Single replacements in a nanobody against a Flavobacteriaceae secretion protein

The starting design was a nanobody (VHH) of 122 residues, modelled against a secretion protein from Flavobacteriaceae, or possibly one domain of it. All structures and binding effects described here were predicted by computation, and none was measured in a laboratory.

Target sequence: MKTLKNILVGIALIATTLGLHANDARIIVSEENNVTITEENDLVEVSVLNTQQEMFQLLIISPEGKIVFDGFLGNEASLGKQFDFNSAAAGTYKFKFVTGSGATFSYDVTAGN

Starting nanobody: QVQLQESGGGLVQAGGSLRLSCAASGNLSSFLLAGWYRQAPGKERELVAGISLLGSTYYADSVKGRFTISRDNAKNTVYLQMNSLKPEDTAVYYCAVIGGSIRSPSEGYLYWGQGTQVTVSS

Co-folded model of the target and the binder:
Amino acid sequence: MKTLKNILVGIALIATTLGLHANDARIIVSEENNVTITEENDLVEVSVLNTQQEMFQLLIISPEGKIVFDGFLGNEASLGKQFDFNSAAAGTYKFKFVTGSGATFSYDVTAGN
Amino acid sequence: QVQLQESGGGLVQAGGSLRLSCAASGNLSSFLLAGWYRQAPGKERELVAGISLLGSTYYADSVKGRFTISRDNAKNTVYLQMNSLKPEDTAVYYCAVIGGSIRSPSEGYLYWGQGTQVTVSS
């Protein structure tokens, strides 16, 4: 089971969250393609500093190859979303980003139980 | 090889409706994102509506509530229903599709149609 939470992340919130989470969170991606991904206690947070204000889509693909999340993050200057992996099967999930200009990139995220 | 064919554009009076269709030809096993972009003279191309494989949708604020995007996966076709059209909606509309294997992060081709003109007279 996945639980999705929408978190609006501003510049001040991003800085506060990163400072607080630096001691408690595992950093998976640090500002690659303006994307930051962290994990703490099965909660995976995705943050995008979207200075170009282009549309971002995120797909999360399970280790078995199923799409378990498929959504638009938006086109605001700061994007964020949290994913609860507490009930997810343990494994490597692929977080694939697709932008409105057609760029694609992905990161492997080990999560779940 | 994939080709996109748009249809359904034309001239319409303000307040009217049009339905755009975009059919993919060739052997496309799946597509991850389909969208409609538009470009008015002297303006940059903008995404007006998008739809994901699982049916999540996006609409630009300027068209929200008036336009509806949908897809028929069996026909590899994407639709844009445009209602309550305004002169400001006048543009060339382009279908765009990102397709390829979901399992391969290096395989996301963006395919564009040739565009279809929509003209809304006042």

Residues are numbered sequentially along each chain, without an antibody numbering scheme. The nanobody sat on a surface made largely of strands. In CDR2, S52 and the backbones of L53 and L54 hydrogen-bonded to target D70, L54 lay against target I67 and D70, and S56 and Y58 rested on target F72. Target M55 was covered by the binder's Y58 and framework L47, while L33 of CDR1 met target Q57 and F72. In CDR3, I98 lay on target V98, I102 on target I61 and I67, and L110 on target G102. Framework Y37 hydrogen-bonded to the backbone of target G100. Each trial made one replacement in the current lead, the best design up to that point.

Trial 1. Owing to T57F in CDR2, the complex was predicted to become neither stronger nor weaker. Threonine had only grazed target F72, and the larger ring did no more. Elsewhere, binder Y37 settled against target G100 and binder I102 left target I67. The starting design remained the current lead.

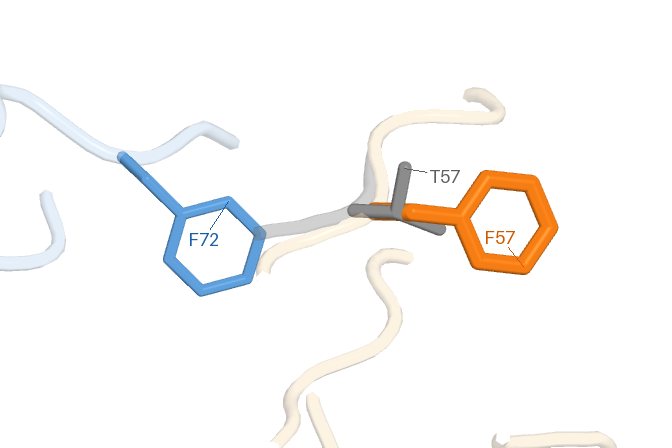
T57F beside target F72, with the old side chain in gray, the new one in orange and the target in blue. The close-ups each come from a single predicted structure, whose polar contacts are dashed; a bond that most other predictions lack is treated as absent in the text.

Trial 2. With I51V in CDR2, predicted binding held steady. Both side chains lay at the fringe of target F72, so the lost methyl group probably contributed little. The replacement was not kept.

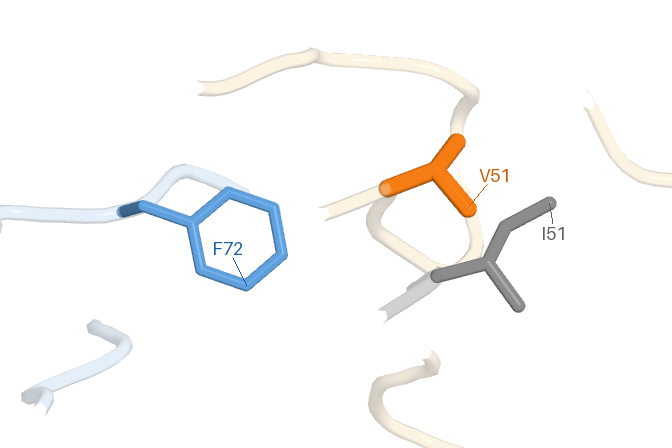
I51V beside target F72.

Trial 3. The binder carrying R103T in CDR3 outperformed the current lead in predicted binding. Arginine had brushed target G65, whereas threonine brushed target K94. Binder L32 gained a backbone hydrogen bond to target Q57 and contact with target V98, and binder S52 met target F72, although binder L33 left target Q57. Removing a long, positive side chain near a lysine may have let the binder seat better. R103T was carried forward.

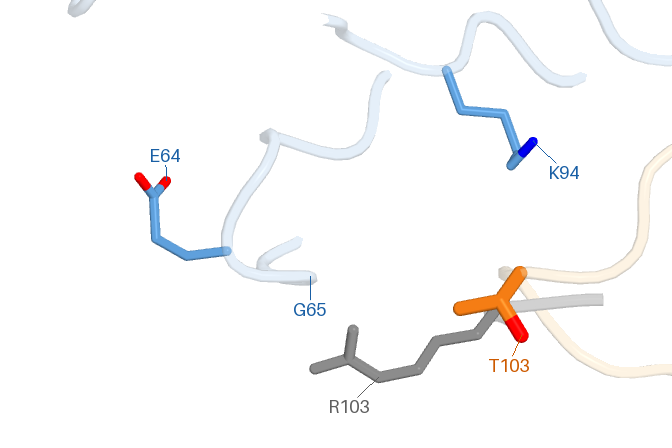
R103T with target E64, G65 and K94.

Trial 4. Owing to Y58R in CDR2, the complex was predicted to weaken greatly. Tyrosine had covered target M55, F72 and N75 and hydrogen-bonded to N75. The arginine variant could not be placed reliably, so its contacts were unknown, but a flexible, charged chain was plausibly a poor substitute for a ring on this largely nonpolar patch. It was discarded.

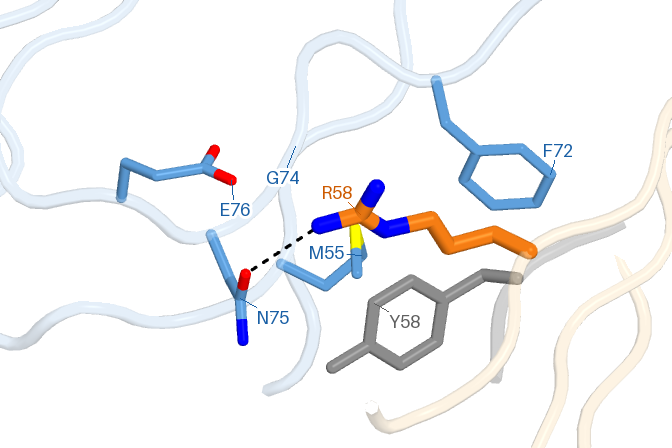
Y58R with target M55, F72, G74, N75 and E76.

Trial 5. With L53F in CDR2, predicted binding weakened. Phenylalanine kept leucine's contact with target I67 and its backbone hydrogen bond to target D70. In CDR3, however, I98 left target G102 and E107 lost a backbone hydrogen bond to target T104. The bulkier ring may have shifted the binder, and leucine was retained.

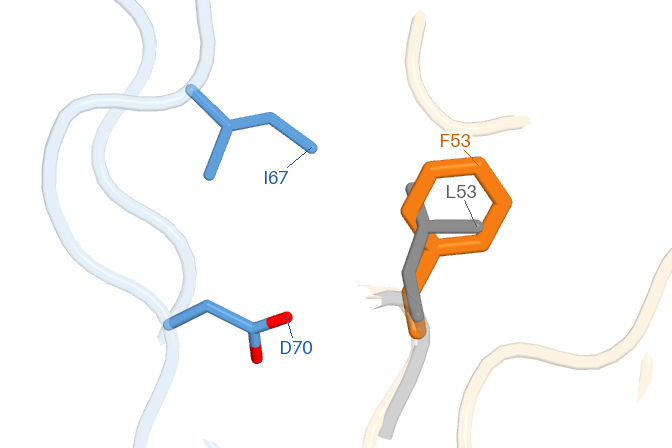
L53F with target I67 and D70.

Trial 6. The binder carrying Y58S in CDR2 fell behind the current lead in predicted binding. Serine still reached target M55 and F72 but lost both the packing and the hydrogen bond at target N75. The wider interface rearranged, with binder L33, Y37 and I98 gaining contacts and L32, L54 and E107 losing some. Together with trial 4, this suggested that the site needed tyrosine's broad ring, its hydroxyl or both, and Y58 stayed.

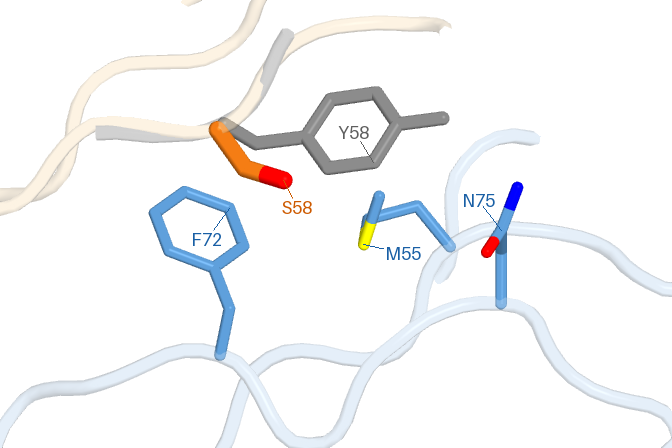
Y58S with target M55, F72 and N75.

Trial 7. Owing to L110F in CDR3, the complex was predicted to strengthen greatly. In the current lead, leucine only skimmed target S101, whereas phenylalanine lay against target G102. Glycine leaves the backbone exposed, and the new side chain may have reached that surface more effectively. L110F joined R103T in the current lead.

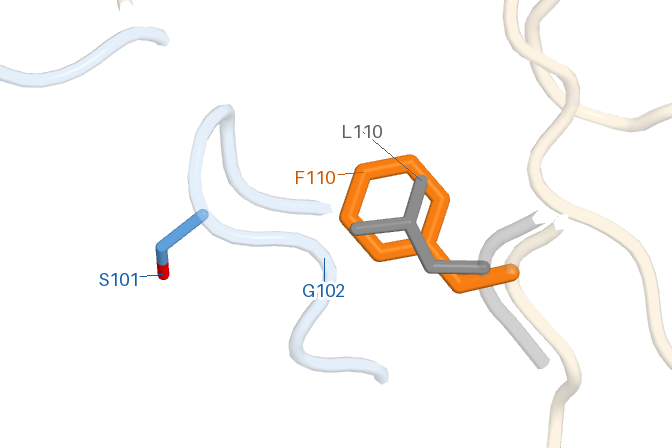
L110F with target S101 and G102.

Trial 8. With L53Y in CDR2, predicted binding weakened sharply. Tyrosine preserved the contact with target I67 and the backbone hydrogen bond to target D70, and binder T103 gained contact with target G65. These contacts did not explain the loss, although both aromatic replacements had now fared poorly here, suggesting limited room for a ring. Leucine again stayed.

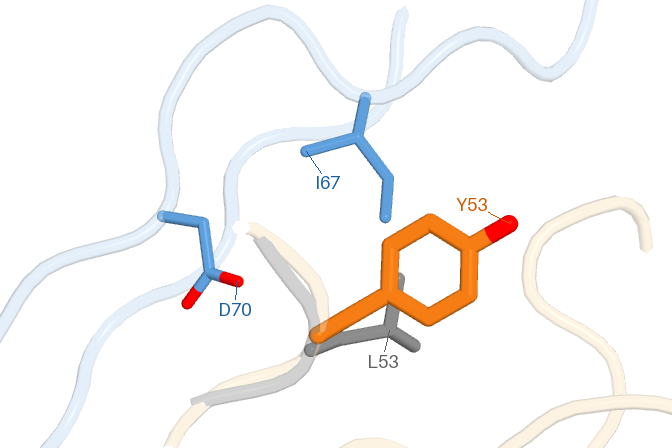
L53Y with target I67 and D70.

Trial 9. The binder carrying S101D in CDR3 matched the current lead in predicted binding. Its hydrogen bond to target K96 came from the backbone and survived the replacement. The added negative charge formed no salt bridge with that lysine, and serine was kept.

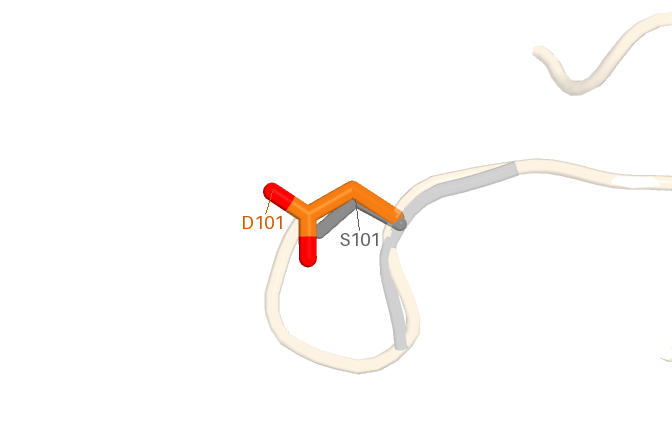
S101D in the binder, with no target residue close enough to be drawn.

Trial 10. Owing to I102V in CDR3, the complex was expected to stay about as strong as before. Isoleucine had spanned target I61 and I67, while the shorter valine reached only I61. The contact with I67 therefore seemed dispensable from this position, but the current lead was unchanged.

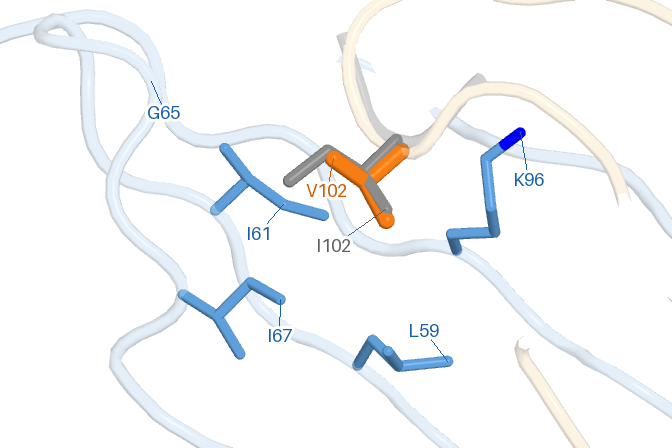
I102V with target L59, I61, G65, I67 and K96.

Trial 11. With S101N in CDR3, computed binding held steady. The backbone hydrogen bond to target K96 gave way to a glancing contact, which suggested that this bond contributed little. Asparagine was not adopted.

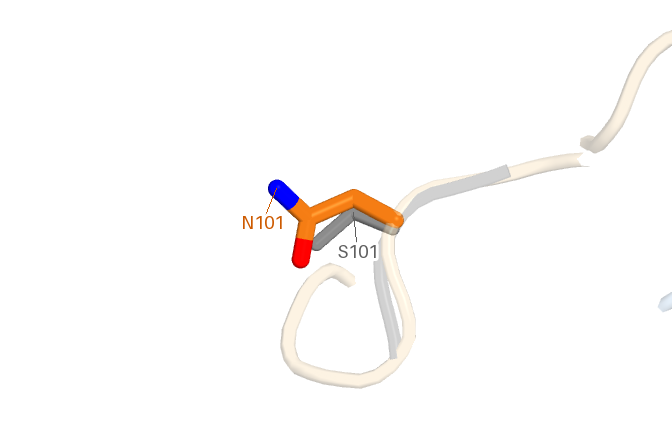
S101N in the binder, with no target residue near enough to appear.

Trial 12. The binder carrying L54N in CDR2 fell far below the current lead in predicted binding. Asparagine kept the backbone hydrogen bond to target D70 and added a bond to that residue's backbone, but it lost leucine's packing against target I67 and D70. The extra polar bond apparently could not repay the loss of nonpolar cover, and the replacement was dropped.

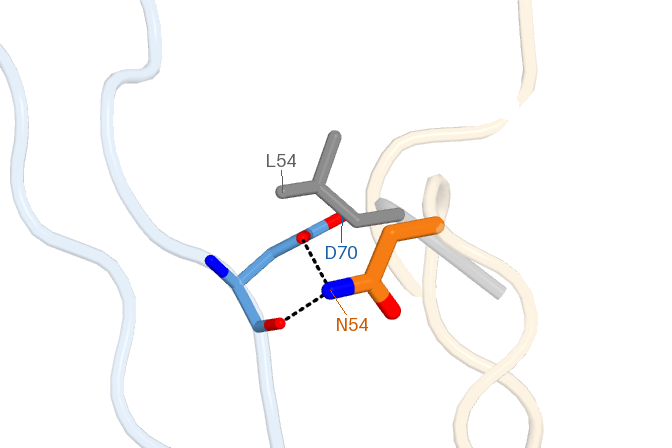
L54N beside target D70, with the old binder laid onto the new pose.

Trial 13. Owing to L33F in CDR1, the complex was predicted to strengthen. Leucine had rested on target F72, and phenylalanine extended across both F72 and M55. Binder L53 also gained contact with target L59. A ring suits methionine and aromatic neighbours, and it probably filled this patch more completely. L33F was carried forward alongside R103T and L110F.

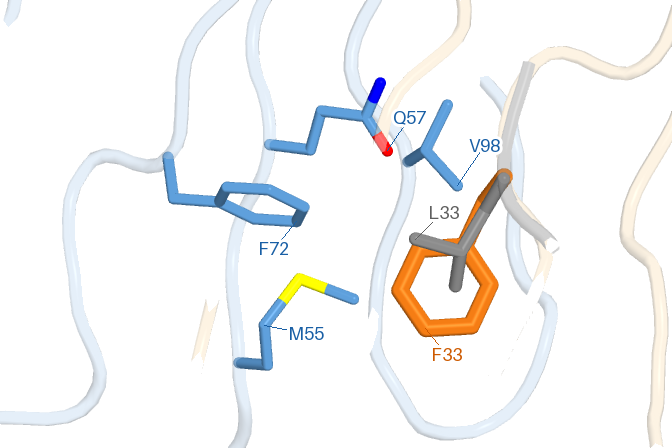
L33F with target M55, Q57, F72 and V98.

Trial 14. With T57L in CDR2, predicted binding held steady. Leucine, like threonine, only grazed target F72, while binder Y37 came to rest on target G100. As in trial 1, a more hydrophobic side chain found little to cover, and threonine remained.

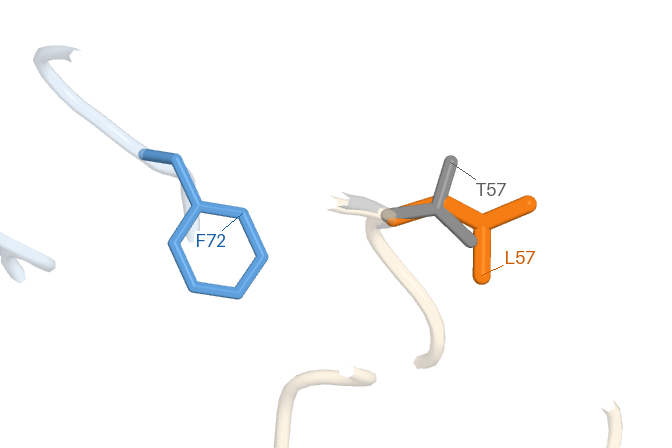
T57L beside target F72.

Trial 15. The binder carrying S52W in CDR2 was predicted to bind far more weakly than the current lead. Serine had hydrogen-bonded to target D70 while tucked against target F72. No dependable pose emerged for tryptophan, so crowding of this tight site and loss of the hydroxyl were only likely explanations. Serine was retained.

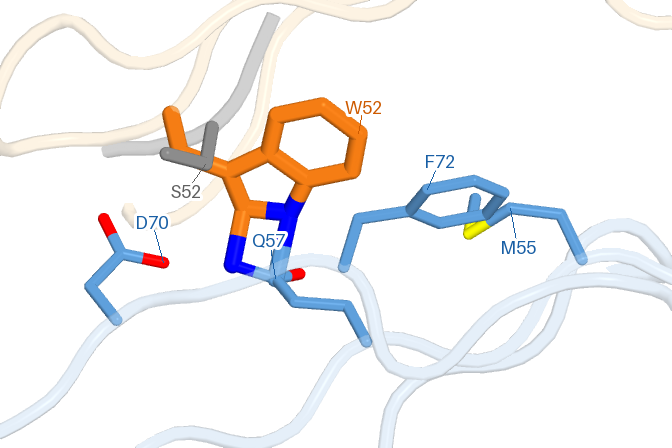
S52W with target M55, Q57, D70 and F72.

Trial 16. Owing to F110Q in CDR3, the complex was predicted to change little in strength. Phenylalanine had lain against target S101 and G102, whereas glutamine touched these and target G100 only lightly. The large gain in trial 7 thus did not establish a need for an aromatic ring, and the contacts left it unclear why glutamine served as well. Phenylalanine stayed in the current lead.

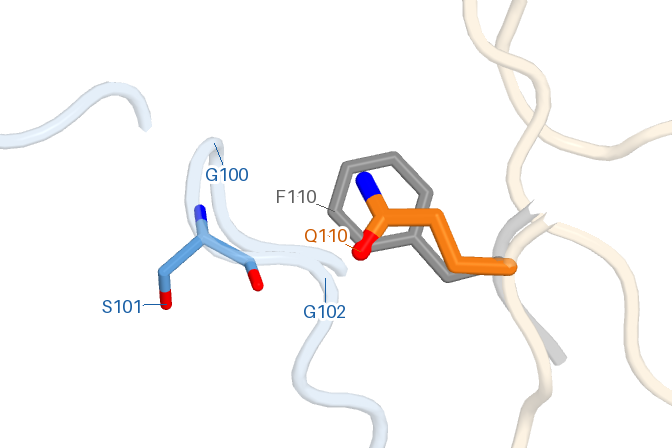
F110Q with target G100, S101 and G102.

Trial 17. With L54V in CDR2, modelled binding held steady. Valine preserved the packing against target I67 and D70 and the backbone hydrogen bond to D70, and binder Y37 gained contact with target G100. Set beside asparagine, this suggested that nonpolar character mattered more than length. The replacement was not carried forward.

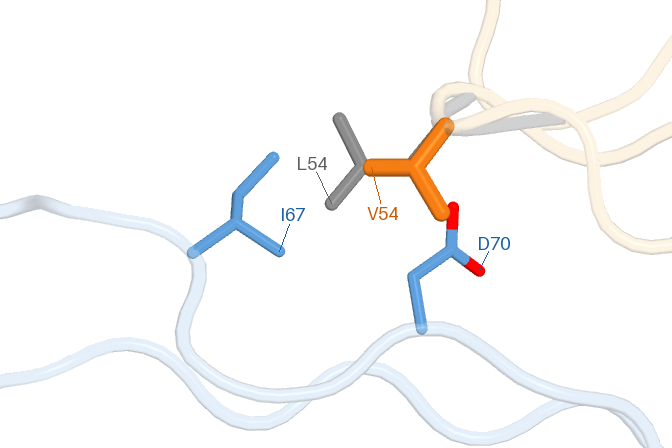
L54V with target I67 and D70.

Trial 18. The binder carrying I102V in CDR3, now combined with L33F, matched the current lead in predicted binding. Valine again held target I61 and released target I67, reproducing trial 10, and isoleucine was kept.

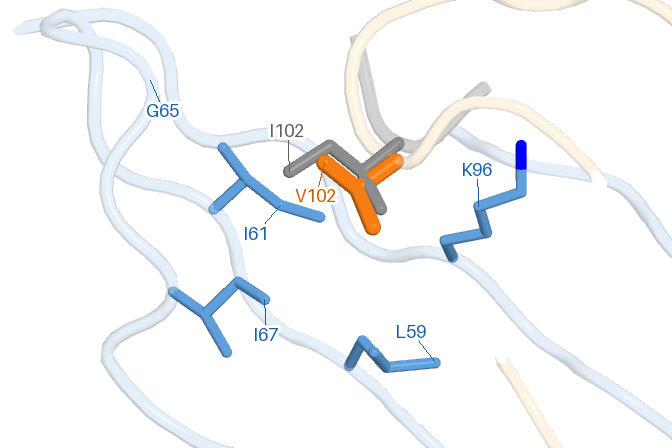
I102V with target L59, I61, G65, I67 and K96.

The best design overall was the one from trial 13, which carried L33F, R103T and L110F. It was predicted to bind far better than the starting nanobody, and its interface was modelled with confidence.

Final nanobody: QVQLQESGGGLVQAGGSLRLSCAASGNLSSFLFAGWYRQAPGKERELVAGISLLGSTYYADSVKGRFTISRDNAKNTVYLQMNSLKPEDTAVYYCAVIGGSITSPSEGYFYWGQGTQVTVSS

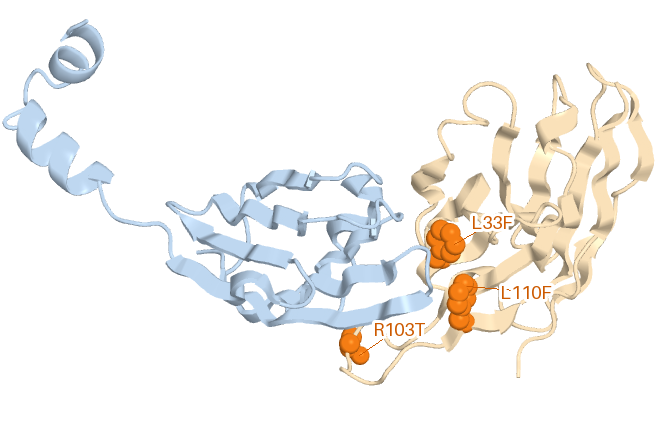
The final complex, with the target in pale blue, the binder in pale orange and the side chains that differ from the start as orange spheres.

Taken together, the predictions favored a binder that covered target M55 and F72 with aromatic side chains, namely phenylalanine at binder position 33 and tyrosine at 58, the latter also bonding to target N75. Around target D70 and I67, they favored the small hydrogen-bonding serine at binder position 52, leucine at 53 and an aliphatic residue, leucine or valine, at 54. In CDR3, threonine was preferred to arginine at 103, and either isoleucine or valine at 102 served against target I61. At binder position 110, beside the target's G100 to G102 stretch, phenylalanine was much preferred to leucine, and glutamine did about as well as phenylalanine. Binder positions 51, 57 and 101 tolerated the replacements tried but offered no gain. The changes to avoid, on these predictions, were a bulky side chain at 52, an aromatic ring at 53, a polar residue such as asparagine at 54 and the loss of tyrosine at 58.